# Nanobody swaps against a Providencia ABM domain-containing protein

Target: MSIVVYAQITTEKTDGYLTKKIIRDLAKLSRREKGCIRYDLMARENGYIVFEEWESTNALEMHKNTEHFKRLVEAIALDNASFSVNFSEKV

Starting nanobody: QVQLVESGGGLVQPGGSLRLSCAASRSISDALLVGWYRQAPGKERESVASHLIGGRIYYADSVKGRFTISRDNAKNTVYLQMNSLKPEDTAVYYCTTLYYRDAGRSWGQGTQVTVSS

The predicted pose of the binder on its target:
Amino acid sequence: MSIVVYAQITTEKTDGYLTKKIIRDLAKLSRREKGCIRYDLMARENGYIVFEEWESTNALEMHKNTEHFKRLVEAIALDNASFSVNFSEKV
Amino acid sequence: QVQLVESGGGLVQPGGSLRLSCAASRSISDALLVGWYRQAPGKERESVASHLIGGRIYYADSVKGRFTISRDNAKNTVYLQMNSLKPEDTAVYYCTTLYYRDAGRSWGQGTQVTVSS
Repeated sequence: MSIVVYAQITTEKTDGYLTKKIIRDLAKLSRREKGCIRYDLMARENGYIVFEEWESTNALEMHKNTEHFKRLVEAIALDNASFSVNFSEKV
Repeated sequence: QVQLVESGGGLVQPGGSLRLSCAASRSISDALLVGWYRQAPGKERESVASHLIGGRIYYADSVKGRFTISRDNAKNTVYLQMNSLKPEDTAVYYCTTLYYRDAGRSWGQGTQVTVSS
């Protein structure tokens, strides 16, 4: 069963470490990962939404160990941003 | 949300030391980030030290070499050892956590650190 992820990044900083480049690089590199089915990035008023689909729980765990994911977490920390995630199985 | 309770703040002279503790109501072993932020009167809250998943540690330039973040996953506790304290370190210090699943970012109520002669 594939795993569907709906992630929200919320930041109040307009000139911080969570740049469009960081987010676009995250999406580009994530789409190249083994087991990534979908990685859609959307802008919103105070941040970003990411809609993801992964072949397995293992693929998602490997994603969390990548350098591009770790760079996102660092940017979130430096900008005092929020990051929330909801999970579903695709039926 | 995770409940976070800070302790260990107080009044200290310049050059002194304090150790802050933050007890979490949930396991911190799978947190993406545990960390310490501070806010001085009239200023924005700023990152002080963060312990990221995967072992990377970040320090603000103003505290490098003086502050050390650590964690005890068995006790669900995060620490900040603060040495060589300066008056500009005076602030309310907040513990924070970030989890991949569920609640997102959580904050404690803060503990006051005052560095004054």

The site combines helical target residues, including Phe69, Val73, Glu74 and Ala77, with a strand carrying Phe83, Val85 and Phe87. Both chains are numbered sequentially, without an antibody numbering scheme. All structures and outcomes here come from computer predictions of the interface, not from measurement.

## The aromatic patch and the helix face

The first candidate is Y100K. In CDR3, Tyr100 lies against the target's Leu60, Lys64, Phe69, Phe83, Val85 and Phe87. Should the binder carry Y100K, its predicted affinity falls. No reliable pose emerges, probably because a charged, flexible lysine cannot replace a ring in this largely hydrophobic patch.

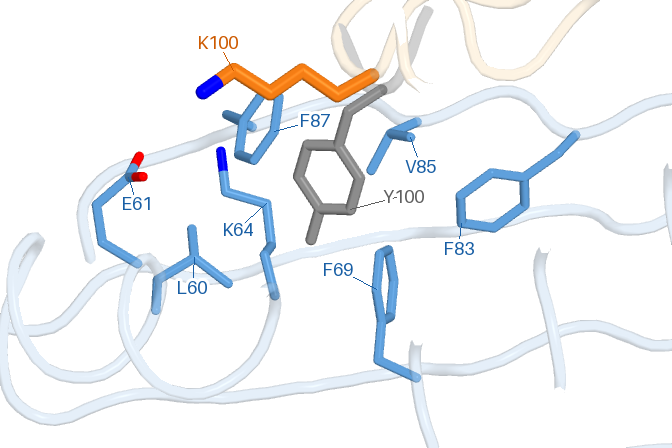
Y100K laid onto the earlier pose near target Phe69, Phe83 and Val85, with the old side chain gray, the new one orange and target residues blue. Dashes in these pictures mark polar contacts in a single prediction; the discussion ignores those that don't recur across predictions.

L33I/R56K changes CDR1's Leu33, which touches the target's Ala77, and CDR2's Arg56, which forms a salt bridge with its Glu74. With both in place, modelled engagement improves, and this becomes the best design so far. Ile33 reaches the target's Val73, Ile76 and Ala77, Lys56 keeps the bridge while also resting against Glu74, and binder Leu52 gains Val73. Closer helix packing may explain the gain, but neither swap can be credited alone.

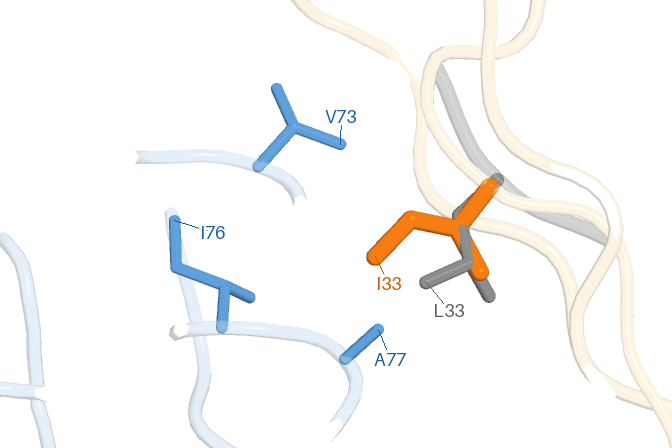
L33I beside target Val73, Ile76 and Ala77.

## Around Phe87 and Ala77

R101M replaces a CDR3 arginine that leans on the target's Phe87. The predicted interface is about as good as before, and the swap is not kept. Methionine makes the same contact, suggesting that the positive charge adds little.

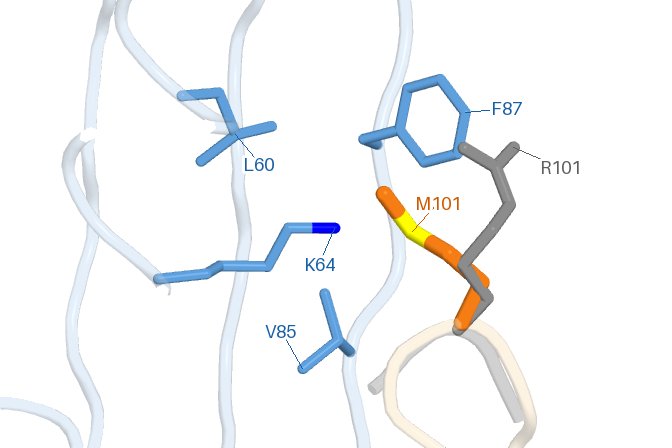
R101M near target Lys64 and Phe87.

S50T alters CDR2's Ser50, which only grazes the target's Ala77. This variant is predicted to bind about as tightly as the best design so far, and Ser50 stays. Threonine also just brushes Ala77, while binder Leu52 loses Val73.

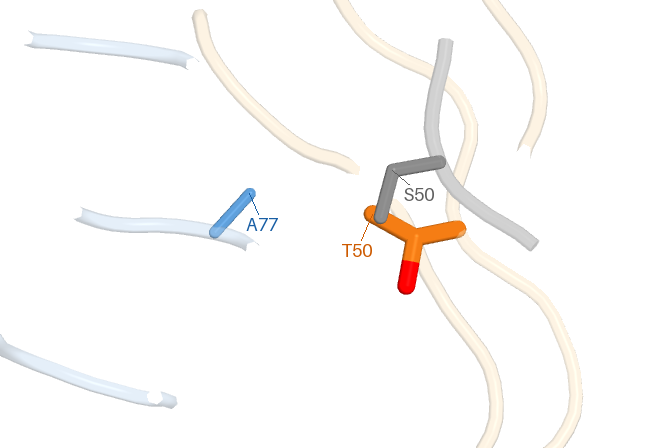
S50T beside target Ala77.

R101Y returns to the arginine on the target's Phe87. Should the binder carry this swap, its affinity is expected to rise, and it is carried forward. Tyr101 keeps Phe87 and adds hydrogen bonds to the target's Glu61 and Lys64, apparently suiting both the aromatic surface and its charged border.

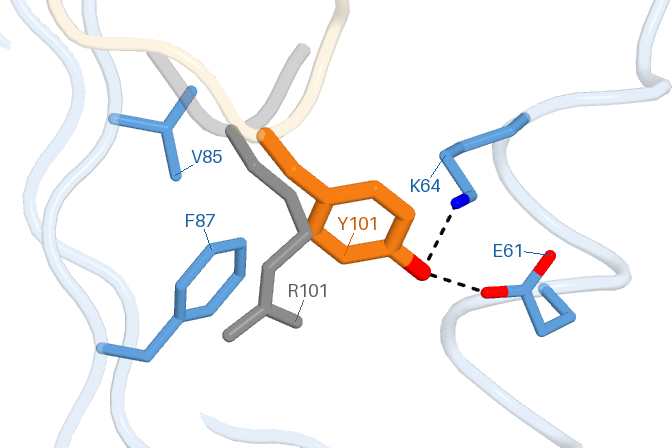
R101Y among target Glu61, Lys64 and Phe87.

Y101F removes the hydroxyl from the tyrosine bonded to the target's Glu61 and Lys64. With it in place, modelled engagement is worse, so Tyr101 stays. Phe101 touches the target's Leu60 and Phe87 but makes neither bond. Binder Tyr100 also loses Phe87, and Gly104 loses a backbone hydrogen bond to the target's Phe83. The hydroxyl probably helps seat the loop.

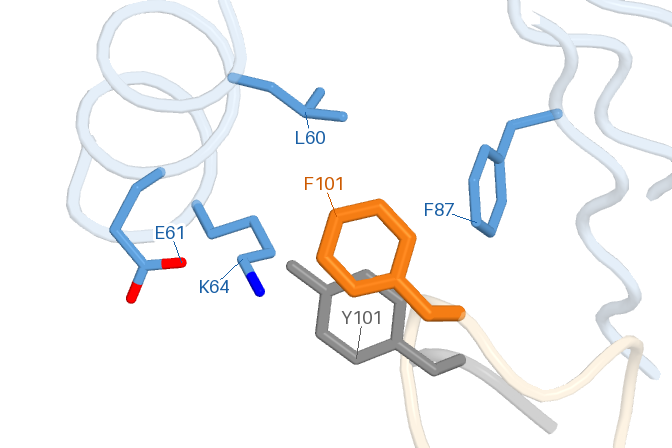
Y101F near target Leu60, Glu61, Lys64 and Phe87.

## CDR contacts along the helix and strand

K56T/Y100V changes the binder's Lys56, paired with the target's Glu74, and its Tyr100, set in the patch around Phe69 and Phe83. The predicted interface is far worse, and the pair is dropped. The model finds no dependable pose. Threonine cannot form a salt bridge and valine covers much less than a ring, so either could be responsible.

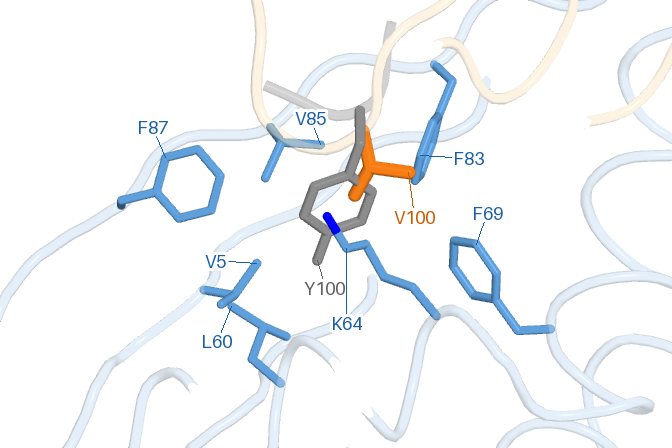
Y100V near target Phe69, Phe83, Val85 and Phe87.

L52P replaces a CDR2 leucine that contacts the target's Val73, Glu74 and Ala77. This variant is predicted to bind less tightly than the best design so far, and Leu52 stays. Proline retains only Ala77, and the binder loses both the Lys56 salt bridge and the Gly104 backbone bond. A short, rigid residue plausibly covers less helix and shifts the loop.

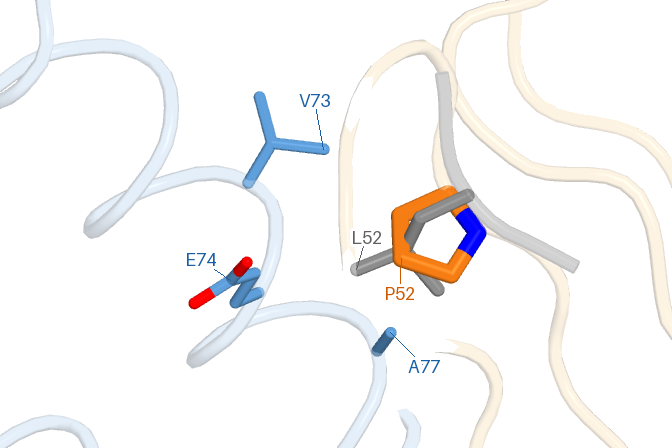
L52P beside target Val73, Glu74 and Ala77.

L98F/G104S changes two CDR3 residues that meet the target's Phe83, Leu98 by packing and Gly104 through a backbone hydrogen bond. Should the binder carry both, its predicted affinity falls sharply, so neither is kept. Phe98 still contacts Phe83, but Ser104 lacks the bond and only skims the target's Phe83 and Ser84. Added bulk at either position might displace the loop.

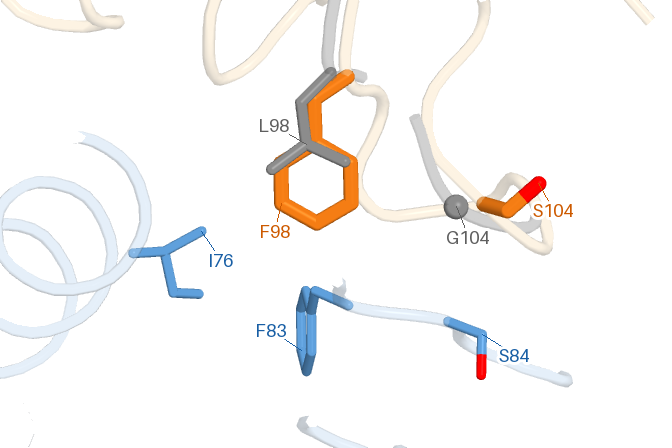
L98F/G104S near target Ile76, Phe83 and Ser84.

S50T comes up again, now in the binder carrying Tyr101, with Ser50 still at the fringe of the target's Ala77. This time modelled engagement is worse, and serine stays. Threonine's contact remains marginal, which does not explain the decline.

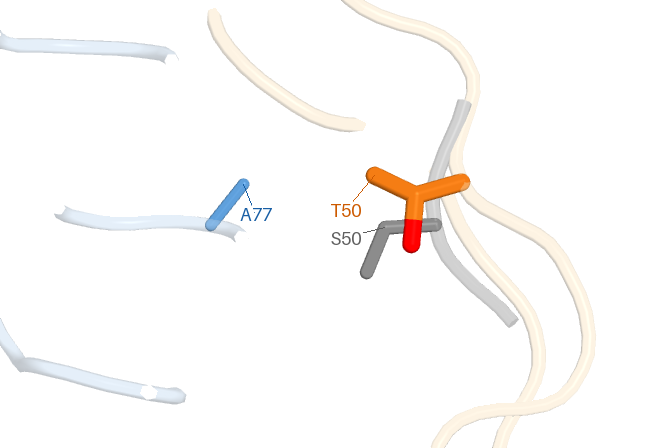
S50T next to target Ala77.

L32V/G104D alters CDR1's Leu32, nestled against the target's Phe69, Val73 and Phe83, and CDR3's Gly104, bonded to the Phe83 backbone. The predicted interface is much worse, and both are discarded. No trustworthy pose results. Valine may leave a gap, or aspartate may force bulk and charge against the strand; the pair cannot separate these possibilities.

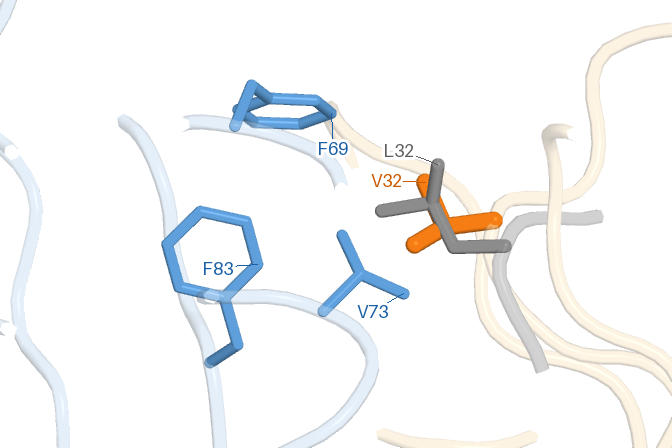
L32V among target Phe69, Val73 and Phe83.

## The Glu74–Leu78 surface and CDR3

Y58L replaces a CDR2 tyrosine that hydrogen-bonds to the target's Glu74 and lies against Glu74 and Leu78. This variant is expected to bind more tightly, and it becomes the best design so far. Leu58 touches only Leu78. Binder Ile53 gains the target's Val73, while Leu52 loses Val73 and Ala77 and Tyr101 loses its Lys64 bond. The smaller side chain may let CDR2 settle differently, though the contacts do not clearly explain the gain.

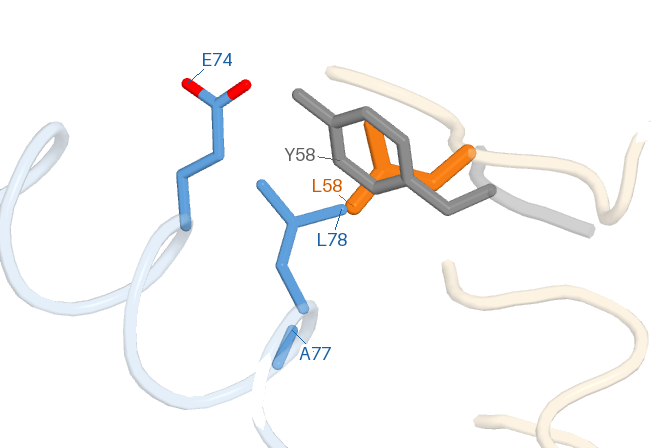
Y58L near target Glu74, Ala77 and Leu78.

Y100F takes the hydroxyl off the binder's Tyr100, in the patch running from the target's Leu60 to Phe87. Should the binder carry it, predicted affinity holds steady, and Tyr100 is retained. Phe100 keeps every contact except Phe87, and binder Gly104 regains its backbone bond to Phe83. Here the ring seems to matter more than the hydroxyl.

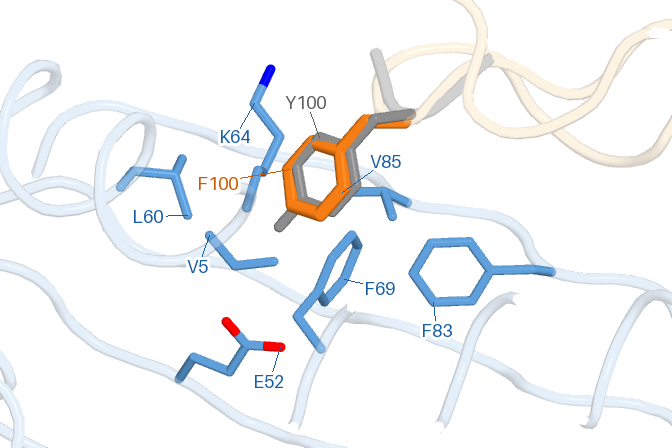
Y100F among target Leu60, Lys64, Phe69, Phe83 and Val85.

K56R/L58Y restores two starting CDR2 residues, replacing Lys56 on the target's Glu74 and Leu58 on its Leu78. With both in place, modelled engagement is far worse, and they are not kept. Arg56 forms the salt bridge, Tyr58 bonds to Glu74 again and Tyr101 recovers its Lys64 bond, but binder Ile53 loses Val73. Two large side chains may crowd Glu74. The result agrees with the gain from Y58L but does not isolate arginine's part.

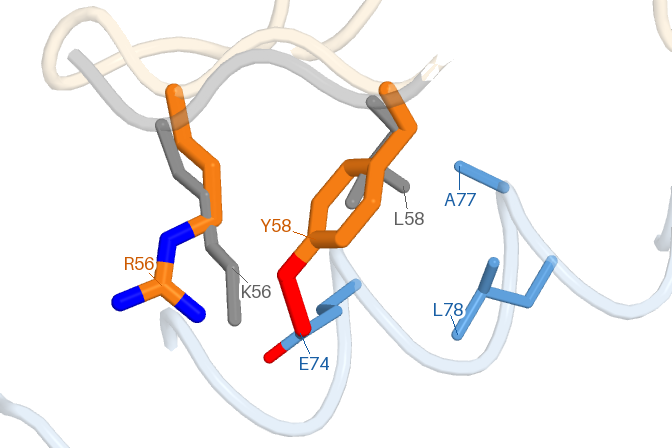
K56R/L58Y near target Glu74, Ala77 and Leu78.

L52H changes the binder's Leu52, which now touches only the target's Glu74. The predicted interface is far poorer, so leucine stays. The model cannot place this variant with confidence. As with proline, the position seems to need leucine's shape, and a polar ring may fit the helix badly.

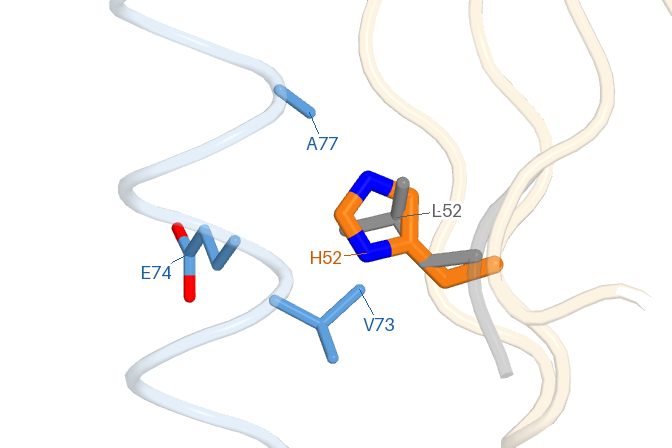
L52H laid onto the earlier pose beside target Val73, Glu74 and Ala77.

R105W replaces a CDR3 arginine that hydrogen-bonds to the backbone of the target's Ala81. This variant is predicted to bind more tightly than the best design so far, and it is kept. Trp105 preserves that bond, and binder Tyr101 regains its bond to Lys64. A rigid indole may steady the loop, though the contacts at position 105 do not show why it helps.

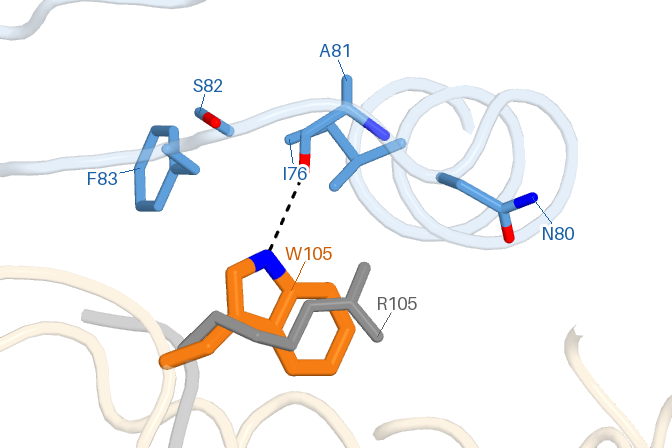
R105W near target Ile76, Asn80, Ala81 and Phe83.

## The complex

The best design overall carries L33I/R56K/Y58L/R101Y/R105W. It has a confidently modelled interface and is predicted to bind far better than the starting nanobody.

Final nanobody: QVQLVESGGGLVQPGGSLRLSCAASRSISDALIVGWYRQAPGKERESVASHLIGGKILYADSVKGRFTISRDNAKNTVYLQMNSLKPEDTAVYYCTTLYYYDAGWSWGQGTQVTVSS

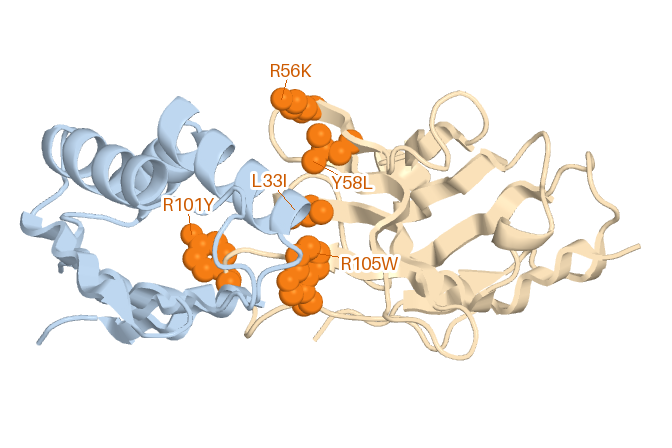
The whole final complex, with the target pale blue, the binder pale orange and side chains that differ from the start as orange spheres.

## What this target wants

The predictions favor an aromatic ring, tyrosine or phenylalanine, at binder position 100 to cover the target's Phe69, Phe83 and Val85, with Leu32 and Leu98 also meeting Phe83. At 101 they favor tyrosine, which packs on Phe87 and bonds to Glu61 and Lys64. Tryptophan is preferred to arginine at 105, by the target's Ala81, and framework Tyr37 bonds to its Asn80.

Along the target's Val73–Leu78 helix, the favored binder offers aliphatic side chains at 33, 52, 53 and 58, plus Lys56 to pair with Glu74. Support for Ile33 and Lys56 comes only from combined swaps.

The predictions disfavor lysine at 100, phenylalanine at 101, proline or histidine at 52, and a return to tyrosine at 58. Threonine at 50 is neutral at best. Gly104 is safest left alone, although both of its replacements came with a second swap. Extra hydrogen bonds do not guarantee a better prediction: tyrosine helps at 101, yet leucine does better at 58 without one.